# Reading a nanobody interface with the nicking enzyme V.NaeI

Target, the type II nicking enzyme V.NaeI (vsr) of Lentzea aerocolonigenes: MSDKSSRAAARARAHASGTYPAPLNAGRSRNMQANRRSGTKPEAALRSALFKLGYRYRKDFLLRLGDGVKVKPDIVFTARKVAVFIDGCFWHVCPDHGRQPTTNEWYWSPKLRRNVERDRTVNQSLTNAGWRVLRVWEHEELQDAVAAVVDTLHHLEHGFDTSAED

Starting binder, a 121-residue nanobody: DVQLVESGGGLVQAGGSLRLSCAASGFTFSQYWMYWGRQAPGKGREWVSDISYSGGSTEYASSVKGRFTISRDNAKNTLYLQMNNLKPEDTALYYCVKDTHHISSGEIEVWGQGTQVTVSS

Folding the sequences together gives this model.
Amino acid sequence: MSDKSSRAAARARAHASGTYPAPLNAGRSRNMQANRRSGTKPEAALRSALFKLGYRYRKDFLLRLGDGVKVKPDIVFTARKVAVFIDGCFWHVCPDHGRQPTTNEWYWSPKLRRNVERDRTVNQSLTNAGWRVLRVWEHEELQDAVAAVVDTLHHLEHGFDTSAED
Amino acid sequence: DVQLVESGGGLVQAGGSLRLSCAASGFTFSQYWMYWGRQAPGKGREWVSDISYSGGSTEYASSVKGRFTISRDNAKNTLYLQMNNLKPEDTALYYCVKDTHHISSGEIEVWGQGTQVTVSS
């Protein structure tokens, strides 16, 4: 079975184990899911791969959007105004693996709805501020994610003369 | 540290009203979705209502829609729940909750200690 099957199983286990998320422990459930494949978080793997290719970016860079909204993309290219988010399939309800939970629905259903609404609001606010937004699912192969980032950067350079003039 | 302090609970007759408040500190209030949860005696927790950063987007549990109104005052760092036409089944400990920005950041929700609402029939 493919990576999609493995992530679906991890999502099912997270639902079963997270019946009463304590206010201080919501991140623990996500961390366990993120660590199951290789012990390496997807954002760390993507960051490392881009760095080895010669790309330089900011992490933990706070973007201040209109209306007072702040966001920290997983990877930020400040000069080119490209923001990259790596979305967990469960947390961001991906088309292939996302679905409404059947356990602890009182907590997870509204939580997942808010996450989806937040993604849409963040994307619109960033676009309105002149940013290119790229969202990459955690289930994507590392090489494909790298290619998506590189393509995004090159499309911007191609649109502005792709030479290193900047 | 993040602190959420609920107030405004009490004993009220069925059909009455209460307004809950939640004083927030230790974080930039205007940058978080907030929500109310509740837990009736001997029962599990329930989500009641949530509200976006600016207050422009709100949602309600079906059991309270039309009777409860969530709001926020970002200048006062305060979350509110106006509860009208209260019913005995609304009896619960009501919690103010700070939602997370982004799930992958390891950020976690913070819950207040709650304020008791008791509706007599």
């Amino acid at each position: 079975m493919s990576d999609k099957s493995s992530r679906a199983a991890a999502r099912a286990r997270a639902h079963a184990s997270g019946t009463y998320p304590a206010p201080l422990n919501a991140g623990r459930s996500r961390n366990m899911q993120a660590n199951r494949r290789s012990g390496t978080k997807p954002e760390a793997a993507l960051r490392s791969a881009l760095f080895k290719l010669g790309y330089r970016y900011r992490k933990d860079f706070l973007l201040r959007l209109g209306d007072g909204v702040k966001v920290k993309p997983d990877i930020v290219f400040t000069a080119r105004k490209v923001a990259v988010f790596i979305d967990g399939c469960f947390w961001h309800v991906c088309p292939d693996h996302g679905r409404q939970p059947t356990t602890n629905e009182w907590y997870w259903s509204p939580k997942l709805r808010r996450n989806v609404e937040r993604d849409r609001t963040v994307n619109q606010s960033l676009t309105n501020a002149g940013w290119r937004v790229l969202r990459v699912w955690e289930h994507e192969e590392l090489q494909d994610a790298v290619a998506a980032v590189v393509d995004t950067l090159h499309h911007l350079e191609h649109g502005f003369d792709t030479s290193a003039e900047d | 540290d993040v602190q959420l302090v609920e107030s405004g609970g009490g004993l009220v007759q069925a059909g009455g009203s209460l307004r809950l408040s939640c004083a927030a500190s230790g974080f930039t209030f205007s940058q978080y979705w907030m929500y109310w949860g509740r837990q009736a005696p001997g029962k599990g927790r329930e989500w009641v209502s949530d509200i976006s950063y600016s207050g422009g987007s709100t949602e309600y549990a079906s059991s309270v829609k039309g009777r409860f109104t969530i709001s926020r005052d970002n200048a006062k760092n305060t979350l509110y729940l106006q509860m009208n036409n209260l019913k005995p089944e609304d009896t619960a400990l009501y919690y103010c909750v700070k939602d997370t920005h982004h799930i992958s950041s390891g950020e976690i929700e913070v819950w207040g200690q709650g304020t008791q609402v008791t509706v007599s029939s």

The site centres on a helical stretch of the target rich in positive side chains (K111, R113, R114, R118), alongside the aromatic W91, W106 and Y107 and a strand carrying K70. Residues are numbered sequentially along each chain, not by an antibody scheme. All structures and outcomes here are computed, and none is measured. The starting nanobody is the first running best.

## 1. E59Y + S105Q

True or false: E59Y + S105Q strengthens predicted binding.

Result: False; it is essentially unchanged. In CDR2, Y59 rests against target R113 as the glutamate does and adds a hydrogen bond to target E117. Position 105 in CDR3 makes no lasting contact either way. The pose shifts, trading contacts elsewhere, and neither replacement is kept.

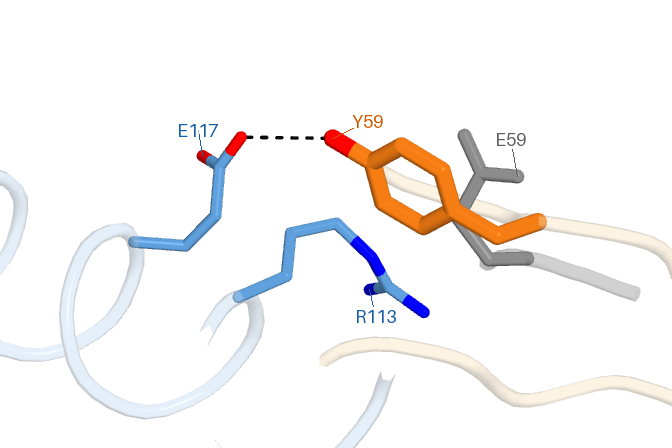
E59Y beside target R113 and E117, with the old side chain gray, the new one orange and target residues blue. These views use one predicted model apiece and draw its polar contacts as dashes; some don't hold up in repeat predictions, and the text doesn't count them.

## 2. D99H

Which tag fits D99H: better, worse or tie?

Result: Worse, by a large predicted margin. In CDR3, D99 forms salt bridges with target K111, R114 and R118. With histidine, no reliable complex emerges, probably because a mostly neutral ring cannot balance this positive cluster. D99 stays.

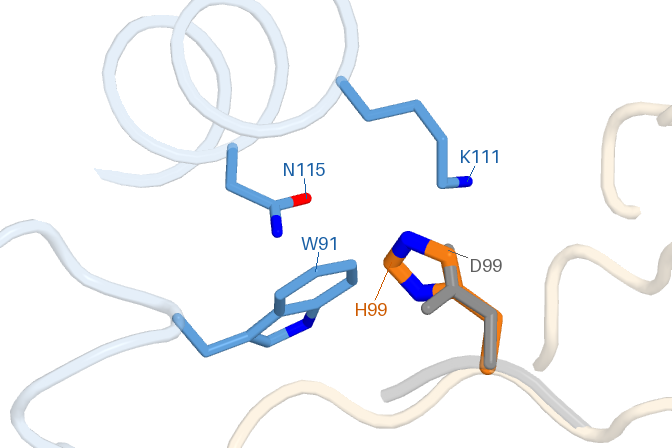
D99H near target W91, K111 and N115, with the old binder laid onto the new pose.

## 3. H101Y + E109D

Is H101Y + E109D a weaker or stronger partner for the target?

Result: Stronger, the prediction suggests. In CDR3, H101 only grazes target R118, whereas Y101 lies against target N115, R118, D119 and V122 and hydrogen bonds to D119 and R135. Binder D109 preserves the glutamate's contacts with target Y107 and its salt bridge to K111. The tyrosine's longer reach is a plausible cause, but the pose shifts and neither replacement is tested alone. This design becomes the running best.

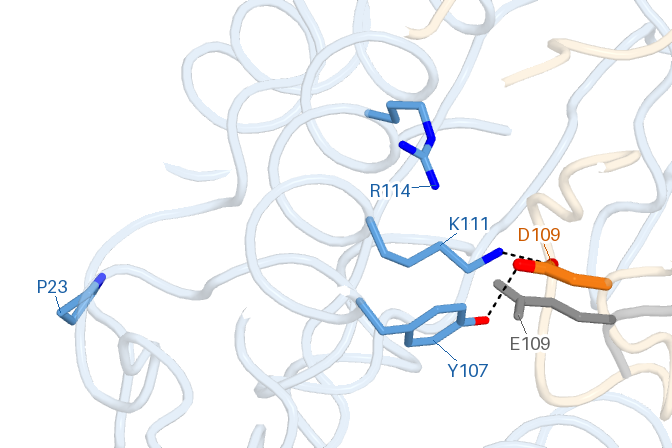
E109D with target P23, Y107, K111 and R114.

## 4. D99E + D109E

Does D99E + D109E improve binding to the target?

Result: No, predicted binding is far worse. Both charges survive, yet the binder has no dependable placement. Since E109 pairs with target K111 in the starting design, suspicion falls on binder position 99, where a longer acid may not fit the positive cluster. Both aspartates stay.

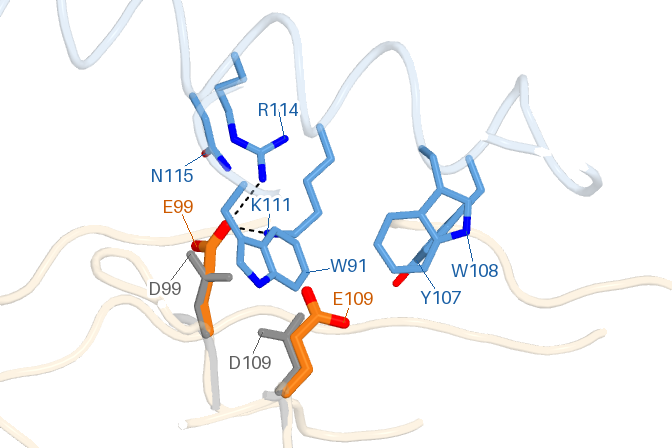
D99E + D109E near target Y107, K111 and R114, with the old binder laid onto the new pose.

## 5. D99S + D109E

Should D99S + D109E take priority when choosing binders to make?

Result: No; expected binding falls sharply, and the pose is too uncertain to read. Serine is small and polar but lacks the charge that binder D99 offers target K111, R114 and R118. That loss is the likely problem, although D109E may contribute. The running best stands.

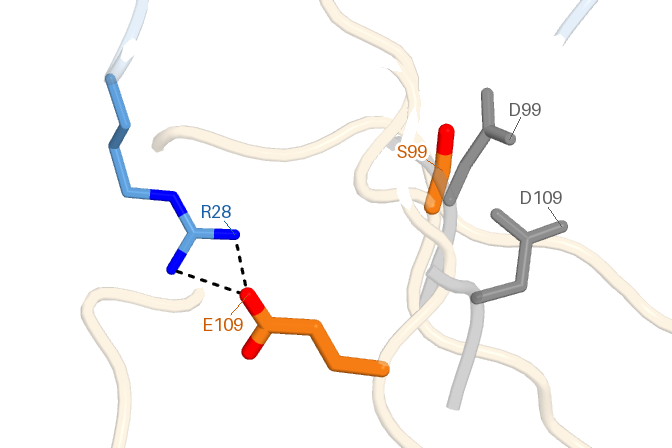
D99S + D109E with target R28, the old binder overlaid on the new pose.

## 6. W33H + Y101S

What would you expect from W33H + Y101S?

Result: Expect much weaker binding. In the running best, W33 of CDR1 covers target R114, E117 and R118, and binder Y101 also meets R118. Shrinking both leaves no trustworthy pose. Lost aromatic packing is a reasonable explanation, though the blame cannot be divided. Neither replacement is kept.

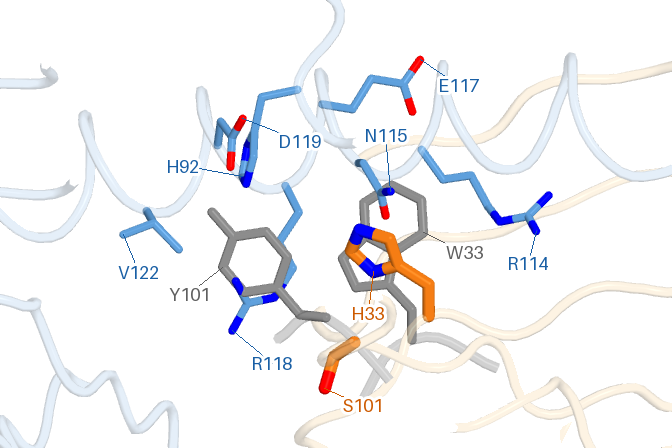
W33H + Y101S among target R114, N115, E117, R118 and D119.

## 7. W33Q

True or false: W33Q strengthens predicted binding.

Result: False; it gets weaker. Binder Q33 touches target R114 and hydrogen bonds to its backbone, but gives up the ring's contacts with E117 and R118. In the shifted pose, binder D99 also loses its salt bridge to target R118. New hydrogen bonds elsewhere apparently do not make up for a broad, flat side chain, so W33 stays.

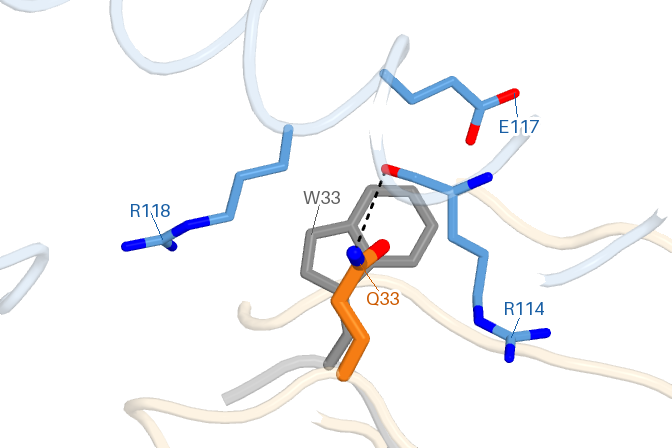
W33Q beside target R114, E117 and R118.

## 8. Y101L + D109H

Is Y101L + D109H best tagged better, worse or tie?

Result: Far worse in the prediction, with no credible pose. Leucine cannot make the tyrosine's hydrogen bonds to target D119 and R135, and histidine removes the acid paired with target K111. Either loss, or both, could be responsible. The design is set aside.

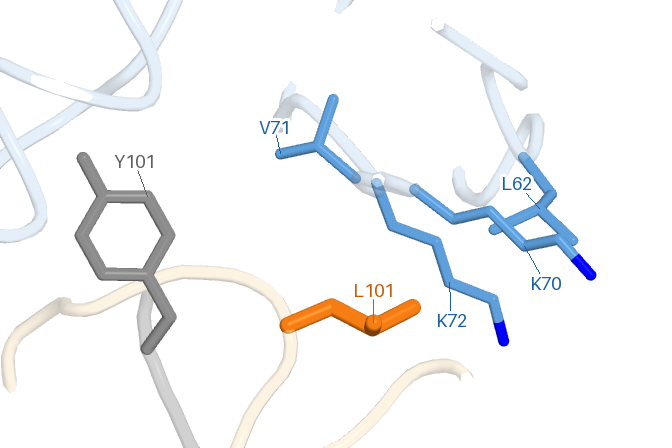
Y101L near target L62, K70, V71 and K72, with the old binder laid onto the new pose.

## 9. Q31E + W33Y

Does Q31E + W33Y make a weaker or stronger partner?

Result: Stronger, as modelled. In CDR1, Q31 simply rests on target K70, while E31 forms salt bridges with target R64 and K70. Binder Y33 keeps a ring against target R114, E117 and R118 and adds a hydrogen bond to E117. Both changes look chemically suitable, but their shares are unknown. This is the new running best.

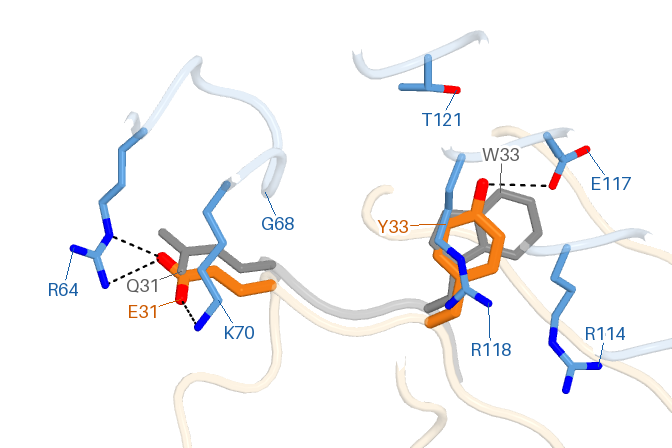
Q31E + W33Y with target R64, K70, R114, E117 and R118.

## 10. Y53S

Does Y53S improve binding to the target?

Result: No, it is predicted to be roughly neutral. In CDR2, Y53 touches target G68, V69 and R118, whereas serine holds no stable contact. Binder Y33 also loses its hydrogen bond to target E117. These contacts seem to matter little, and the running best is unchanged.

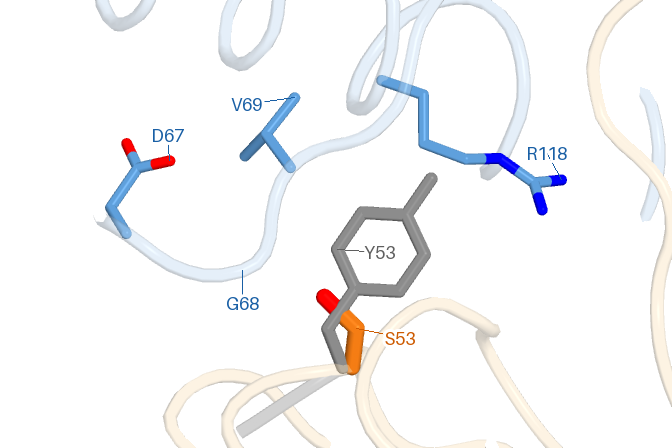
Y53S beside target D67, G68, V69 and R118.

## 11. Y33Q

Should Y33Q be a priority for making?

Result: No; computed binding drops steeply. The tyrosine lies across target R114, E117 and R118, but glutamine only brushes the arginines. The pose moves, binder E31 loses its salt bridge to target R64, and binder E59 nears the like charge of target E117. As in design 7, position 33 appears to need a large ring. Y33 stays.

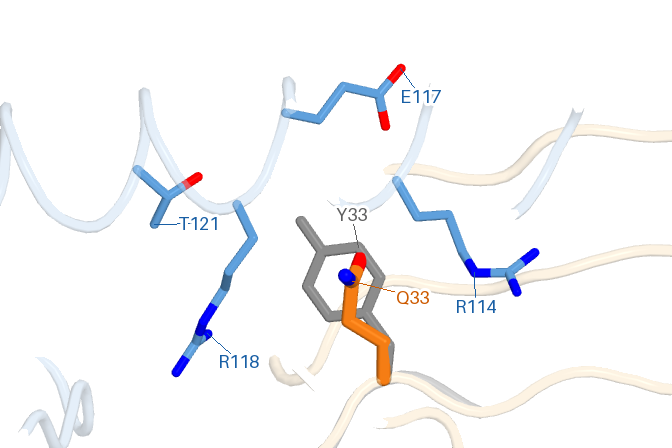
Y33Q with target R114, E117, R118 and T121.

## 12. I103D

What would you expect if I103D were applied?

Result: Expect stronger binding, probably. In CDR3, I103 leans on target W91. After a shift in pose, D103 instead sits against target V71 and K72 and hydrogen bonds to the K72 backbone, which an isoleucine side chain cannot do. Binder Y101 gains contact with target V71 and H92, although binder E31 loses its salt bridge to target K70. The benefit may come from reseating the loop. This becomes the running best.

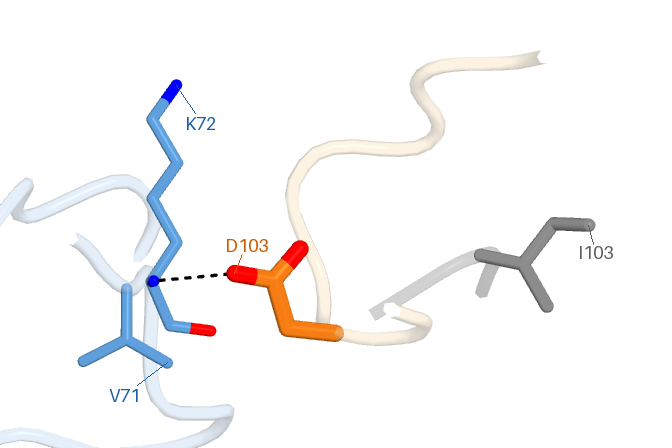
I103D beside target V71 and K72, with the old binder laid onto the new pose.

## 13. H102V

True or false: H102V strengthens predicted binding.

Result: False; it weakens. In CDR3, H102 touches and hydrogen bonds to target W91, while its backbone bonds to target H92. Valine touches both residues but makes neither bond, suggesting that nonpolar contact alone is not enough here. H102 stays.

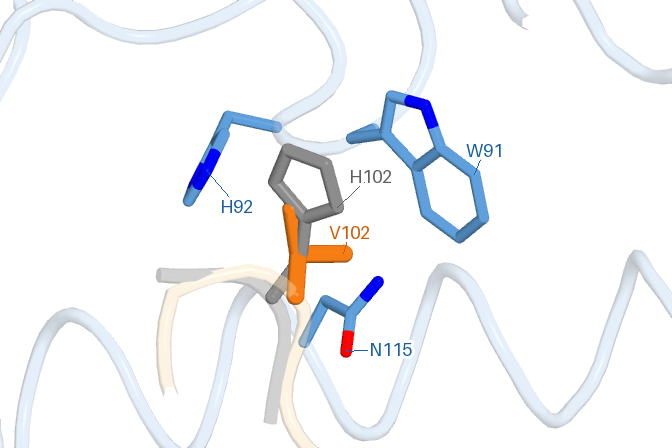
H102V with target W91, H92 and N115.

## 14. T100N

Which tag does T100N earn: better, worse or tie?

Result: Worse, by prediction. In CDR3, T100 hydrogen bonds to target K111 through both backbone and side chain. Asparagine keeps only the backbone bond, perhaps because its amide cannot sit where the hydroxyl does. Contacts also change elsewhere, and the replacement is not kept.

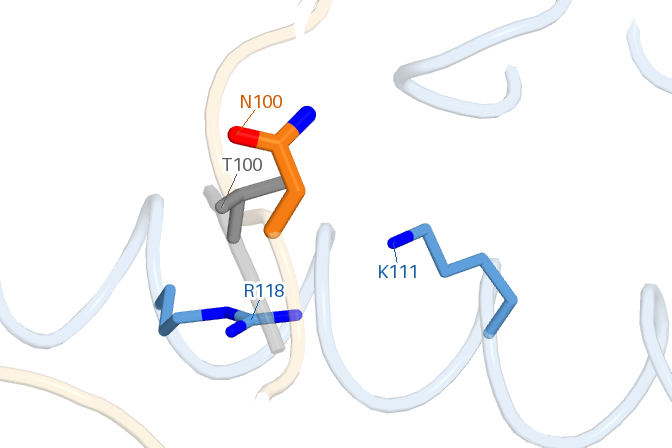
T100N beside target K111 and R118.

## What this target wants

The overall best is design 12: DVQLVESGGGLVQAGGSLRLSCAASGFTFSEYYMYWGRQAPGKGREWVSDISYSGGSTEYASSVKGRFTISRDNAKNTLYLQMNNLKPEDTALYYCVKDTYHDSSGEIDVWGQGTQVTVSS

It carries Q31E + W33Y + H101Y + I103D + E109D, has a confidently modelled interface, and is predicted to bind far better than the start.

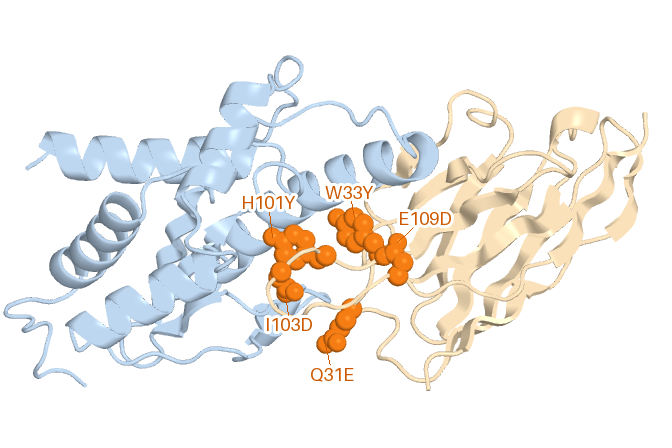
The final complex, with the target pale blue, the binder pale orange and side chains that differ from the start as orange spheres.

The predictions favor aspartate at binder position 99, facing target K111, R114 and R118, with large aromatic rings nearby: tyrosine or tryptophan at 33 and tyrosine at 101. In CDR3 they also favor the hydrogen bonding of T100, H102 and D103. Acids at binder positions 31 and 109 complement target R64 and K111, though neither is tested alone. Binder positions 53, 59 and 105 tolerate the replacements tried.

The predictions argue against replacing D99, even with another acid, and against glutamine at 33, valine at 102 or asparagine at 100. Designs that remove the ring at 101 also fare poorly, though each carries a second replacement.